The target was the probable bacterial GTP-binding protein EngB, with the sequence: MNFNNVTFERSFGISSQLPPSTLPEVAFAGRSNVGKSSMLNALFGRKSLAKVSQKPGKTSTINFFATEGARFVDLPGYGYARVAKSEKGRWAELIEGYFNQDRNFALVVSLVDIRHEAQQLDLNMINFLMEAGLPFAVVLTKADKLSRNQQNKQVSVLRRQLALPEDVPMLVTSSEKREGFDALRKLITQACEG

The starting design was an 85-residue minibinder, with the sequence: SSREKFKEHIKEARELIKKMKKVKKKIEKVGEKNPELYNELRKKLIKAQLKLFAAQFYDFDEKEKQILIDLNEELKEYQEILENQ

The site on EngB was largely helical. Its nonpolar side chains, including Trp91, Phe99, Leu121, Met125 and Phe128, lay among charged ones such as Lys85, Glu96 and Glu131. The binder met this surface chiefly with helix 2, assisted by the following loop and by helices 1 and 3. All structures described here were modeled, and every binding outcome is a prediction drawn from those models rather than a measurement. Each variant was made from and compared with the incumbent, the best design up to that point.

The first variant combined Phe53Arg and Gln56Tyr in helix 2 and was predicted to impair binding severely. Binder Phe53 had rested against target Asn124, Met125 and Phe128, while Gln56 had hydrogen-bonded to the same asparagine. The altered binder could not be placed reliably on the target. A charge in a largely nonpolar patch was a plausible cause, but so was a bulky ring in place of the amide.

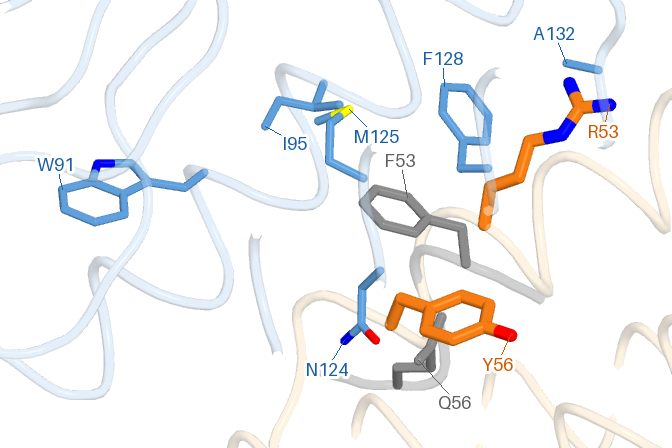
Phe53Arg and Gln56Tyr near target Asn124, Met125 and Phe128, with old side chains in gray, new ones in orange and target residues in blue. Here and below, any dashes link polar atoms that lie close in one sampled model; the text follows the consensus of the predictions, so the two can differ.

Asn72Lys, in helix 3, was computed to be strongly favorable and gave a new incumbent. The asparagine had only grazed target Glu131, and the lysine found no lasting partner, so direct contacts did not explain the gain, although longer-range attraction to the glutamate may have contributed. Elsewhere, binder Phe53 reached target Ile95, binder Asp59 switched its salt bridge from target Lys85 to Lys88, and binder Gln79 lost its hydrogen bond to the Glu131 backbone.

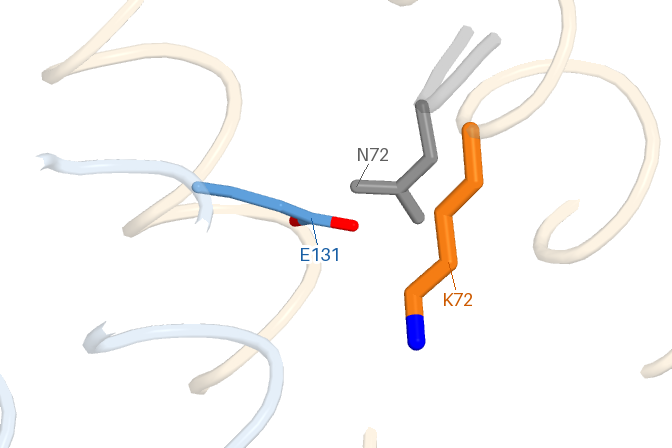
Asn72Lys shown with target Glu131.

Together, Gln49Met and Ala54Arg in helix 2 were computed to be highly unfavorable and were discarded. The glutamine had lain against target Phe128 and Glu131, and the alanine against target Glu96. No dependable model of the new complex emerged. Although arginine can pair with glutamate, a space occupied by a methyl group may have been too tight for it; the methionine's part remained unknown.

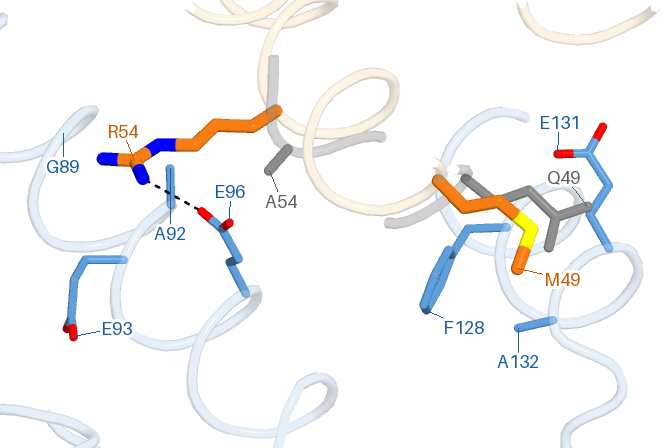
Gln49Met and Ala54Arg with target residues including Glu96, Phe128 and Glu131.

His9Lys, in helix 1, left predicted binding essentially unchanged, and the incumbent stood. A hydrogen bond to target Glu96 gave way to a salt bridge and close side-chain contact. Binder Glu12 also came near Glu96, and repulsion between these carboxylates may have offset the new attraction.

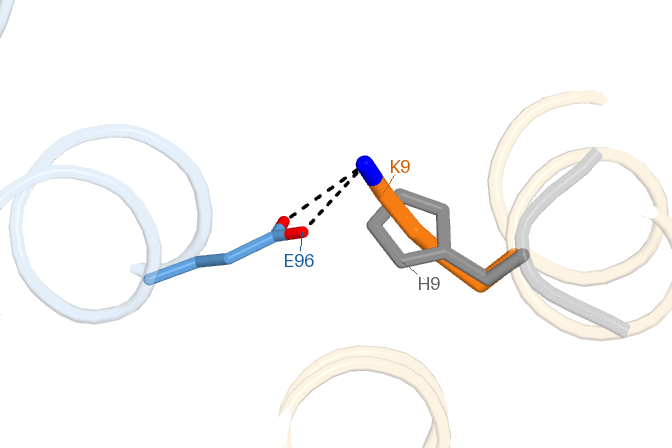
His9Lys beside target Glu96.

The helix 3 replacement Gln79Arg was computed to be about neutral and was not adopted. Where glutamine had scarcely reached target Glu131, arginine lay against it and hydrogen-bonded to the backbone of target Met130. The cost of ordering and desolvating a long, charged side chain may have consumed the benefit.

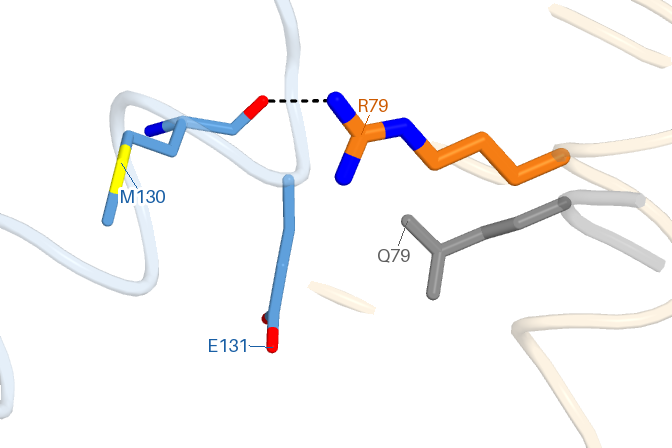
Gln79Arg with target Met130 and Glu131.

A variant carrying Lys47Arg in helix 2 and Tyr58Arg in the following loop was predicted to impair binding greatly, and it was dropped. The lysine had only brushed target Asn100, and the tyrosine had leaned on target Ala92. The variant's position on the target was too uncertain for contacts to be assigned. Trading a ring for a charge was the larger chemical change, but neither replacement was tested alone.

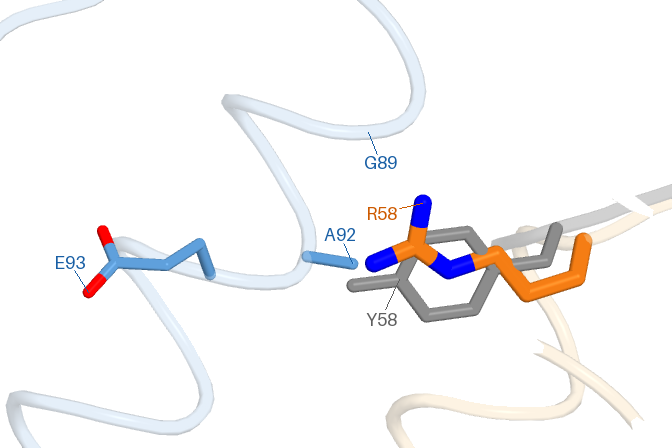
Tyr58Arg near target Gly89, Ala92 and Glu93.

Lys51Tyr, in helix 2, was computed to be strongly unfavorable and was set aside. Tyrosine still touched target Glu96 but could not reproduce the lysine's salt bridge, the likeliest reason for the decline. Adjustments elsewhere did not compensate, among them a hydrogen bond from binder Gln49 to the target Ala132 backbone and the return of binder Asp59 from target Lys88 to Lys85.

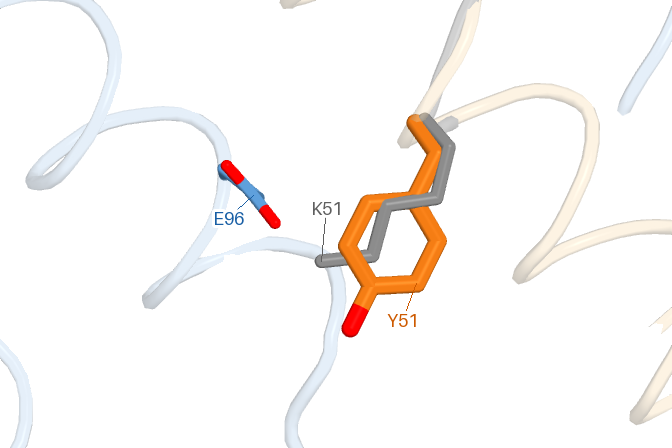
Lys51Tyr beside target Glu96.

At the neighboring position, Leu50Thr was predicted to impair binding sharply, so leucine stayed. It had contacted target Glu96, Phe99, Asn100 and Phe128. Threonine added a hydrogen bond to Asn100 but no longer reached Phe99, while binder Phe53 lost target Ile95 and binder Glu12 approached Glu96. A polar group may have suited these aromatic surroundings poorly, and branching at the beta carbon generally makes a helix less stable.

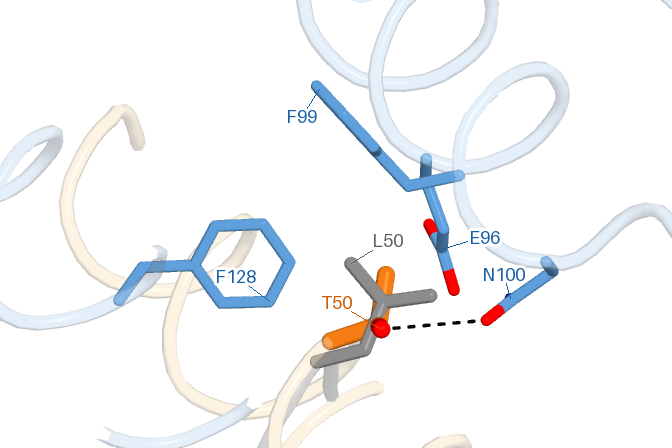
Leu50Thr among target Glu96, Phe99, Asn100 and Phe128.

For Lys51Arg, the computed effect was highly unfavorable, and the incumbent kept its lysine. Arginine preserved the salt bridge to target Glu96 but lost the snug side-chain contact with it. Positive charge alone was therefore insufficient. Read alongside the tyrosine variant, this suggested that the position needed both the ion pair and the fit of lysine's slender chain.

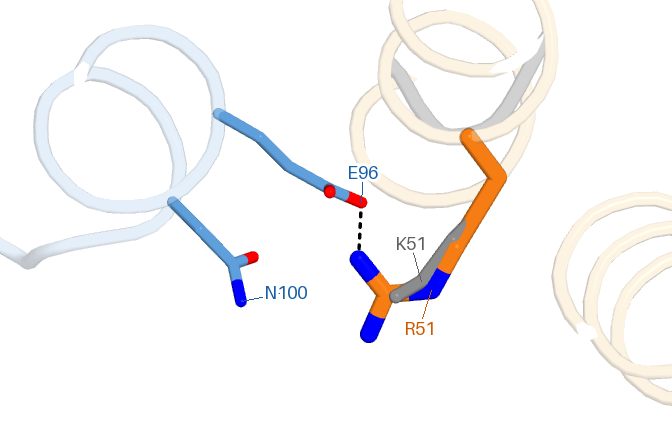
Lys51Arg with target Glu96 and Asn100.

Leu50Ile with Tyr58Phe was predicted to impair binding and was not retained. Isoleucine touched the same target residues as leucine, and phenylalanine kept target Ala92 while adding Gly89. Binder Gln79 regained its hydrogen bond to the target Glu131 backbone, but binder Ile46 lost contact with target Ala132. These shifts offered no clear explanation, though beta branching at position 50 was again a possible liability.

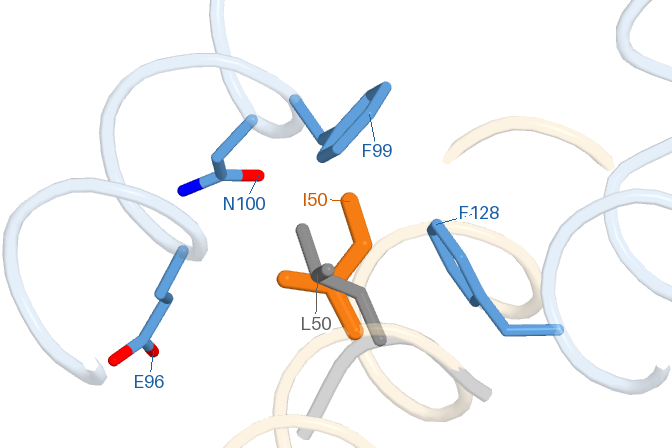
Leu50Ile among target Glu96, Phe99, Asn100 and Phe128.

The pairing of Leu50Ala and Gln79Arg was computed to be favorable, and both replacements entered the incumbent. Alanine retained contact with target Phe99 and Phe128 while giving up Glu96 and Asn100, and arginine settled against target Glu131. Binder Ile46 now reached target Phe105 and Leu134, although the binder's loop lost contacts with target Ala92 and Lys88. Because Gln79Arg alone had been neutral on the same incumbent, the gain pointed to alanine, by itself or in concert with arginine. A small, helix-favoring residue may have let helix 2 seat more closely.

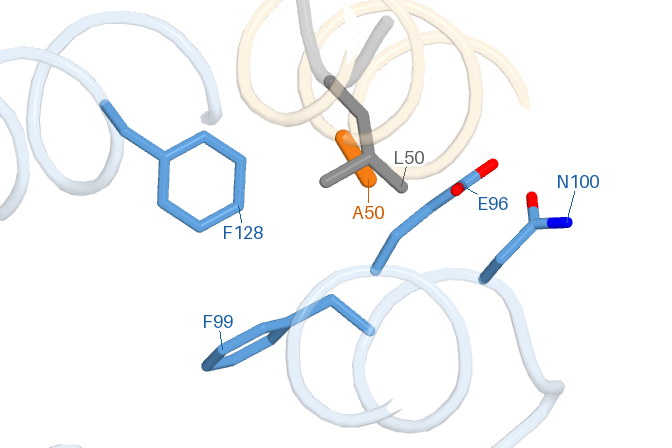
Leu50Ala among target Glu96, Phe99, Asn100 and Phe128.

Leu45Arg in helix 2, combined with Lys72Asn, was predicted to impair binding severely and was rejected. Leucine had merely skimmed target Glu131 and Ala132, whereas arginine made a salt bridge with Glu131 and a hydrogen bond to its backbone. Binder position 72 exchanged a glancing contact with Glu131 for one with target Asn127. Meanwhile, binder Ile46, Lys47 and Arg79 lost interactions with target Phe105, Asp102 and Glu131, respectively. Undoing the favorable Asn72Lys probably contributed, though Arg45 may also have disturbed its neighbors.

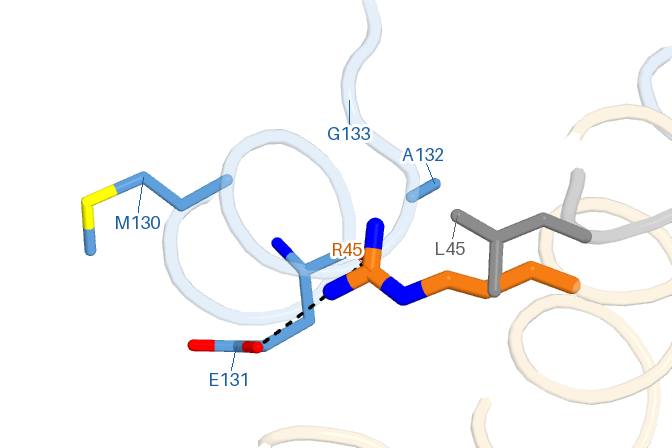
Leu45Arg near target Met130, Glu131, Ala132 and Gly133.

Ala50Val and Gln56Ser were jointly computed to be unfavorable, leaving the incumbent in place. Valine kept target Phe99 and Phe128 and added Glu96, but binder Ile46 lost target Phe105. The short serine did not maintain the glutamine's hydrogen bond to target Asn124. Either the branched valine or the missing bond could have been responsible.

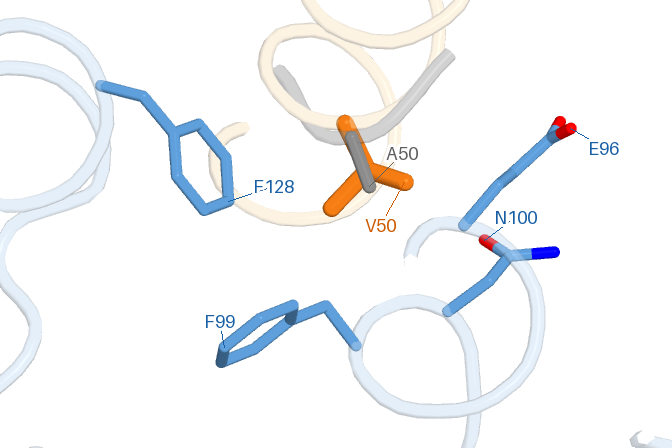
Ala50Val among target Glu96, Phe99, Asn100 and Phe128.

A variant with His9Lys and Gln49Ala was predicted to improve binding and became the incumbent. Lysine again formed a salt bridge with target Glu96 in place of a hydrogen bond. Alanine stayed against target Phe128 and Ala132 but released Glu131, which binder Lys72 now contacted. Removing the glutamine may have made room for that approach. The earlier neutrality of His9Lys also hinted at a role for alanine, but that comparison had involved a different incumbent.

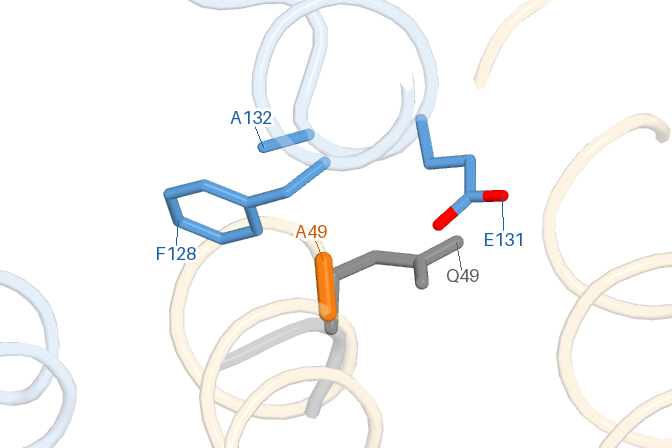
Gln49Ala with target Phe128, Glu131 and Ala132.

In the loop, Asp59Gln made no appreciable difference to predicted binding and was not carried forward. The aspartate's salt bridge to target Lys85 disappeared, and glutamine took up no regular contact. That ion pair, which had changed partners between variants, apparently contributed little.

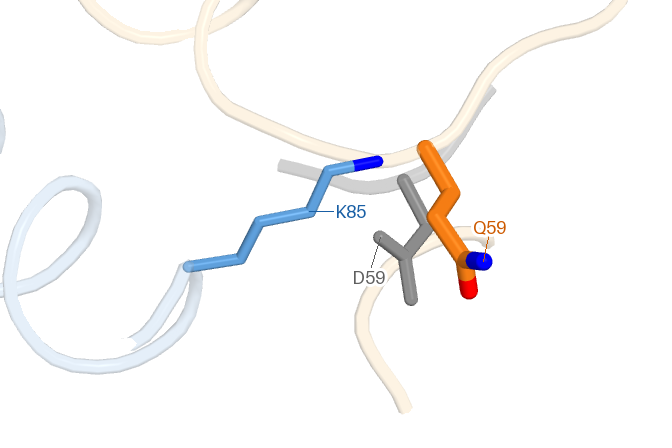
Asp59Gln shown with target Lys85.

Lys5Asn in helix 1 and Ile46His in helix 2 were together computed to be strongly unfavorable, and neither was kept. Binder position 5 had no persistent target contact before or after. Isoleucine had nestled among target Phe99, Phe105 and Leu134; histidine kept Phe105 and Leu134 but met Phe99 through a backbone hydrogen bond. Binder Lys47 lost its salt bridge to target Asp102, and binder Leu45 and Lys51 lost close contact with target Ala132 and Glu96, respectively. A polar ring in a nonpolar patch seemed the likelier cause, though it was not isolated.

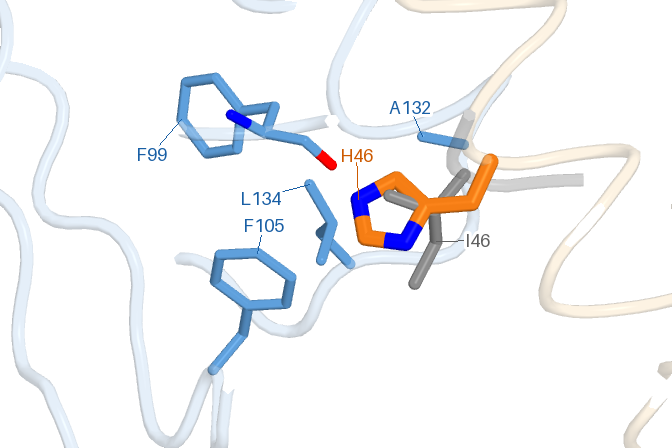
Ile46His among target Phe99, Phe105, Ala132 and Leu134.

The best design overall carried His9Lys, Gln49Ala, Leu50Ala, Asn72Lys and Gln79Arg. Its interface was modeled with confidence, and these replacements together were predicted to improve binding greatly over the start. Its sequence was: SSREKFKEKIKEARELIKKMKKVKKKIEKVGEKNPELYNELRKKLIKAAAKLFAAQFYDFDEKEKQILIDLKEELKEYREILENQ

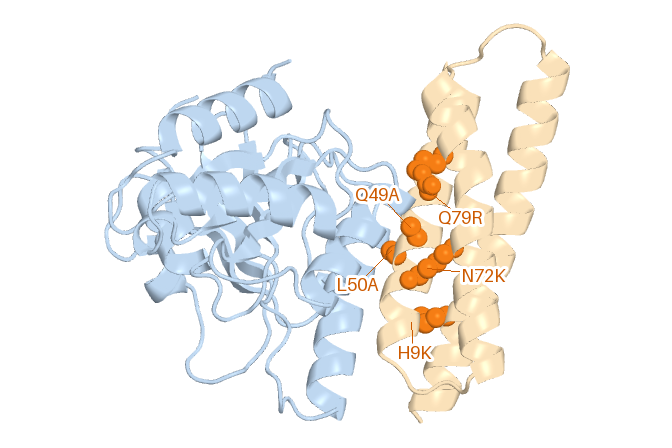
The whole final complex, with the target in pale blue, the binder in pale orange and side chains that differ from the start as orange spheres.

Against EngB, the predictions favored a helix 2 that combined large and small nonpolar side chains. In the best design, binder Ile46 met target Phe99, Phe105 and Leu134, binder Phe53 and Phe57 covered the surface around target Trp91, Leu121 and Phe128, and alanines occupied binder positions 49, 50 and 54. Around this core, the models favored lysine at 51, paired with target Glu96, and lysine at 72, near target Glu131, while binder Lys47 and Gln56 remained opposite target Asp102 and Asn124. Binder positions 9, 59 and 79 tolerated the polar alternatives tried.

The predictions argued most directly against tyrosine or arginine at binder position 51 and threonine at 50. Paired replacements also cast doubt on other beta-branched residues at 50, histidine at 46, and arginine at 53, 54 or 58. An added hydrogen bond or salt bridge did not by itself ensure better predicted binding, which appeared to depend more on preserving the fit of helix 2.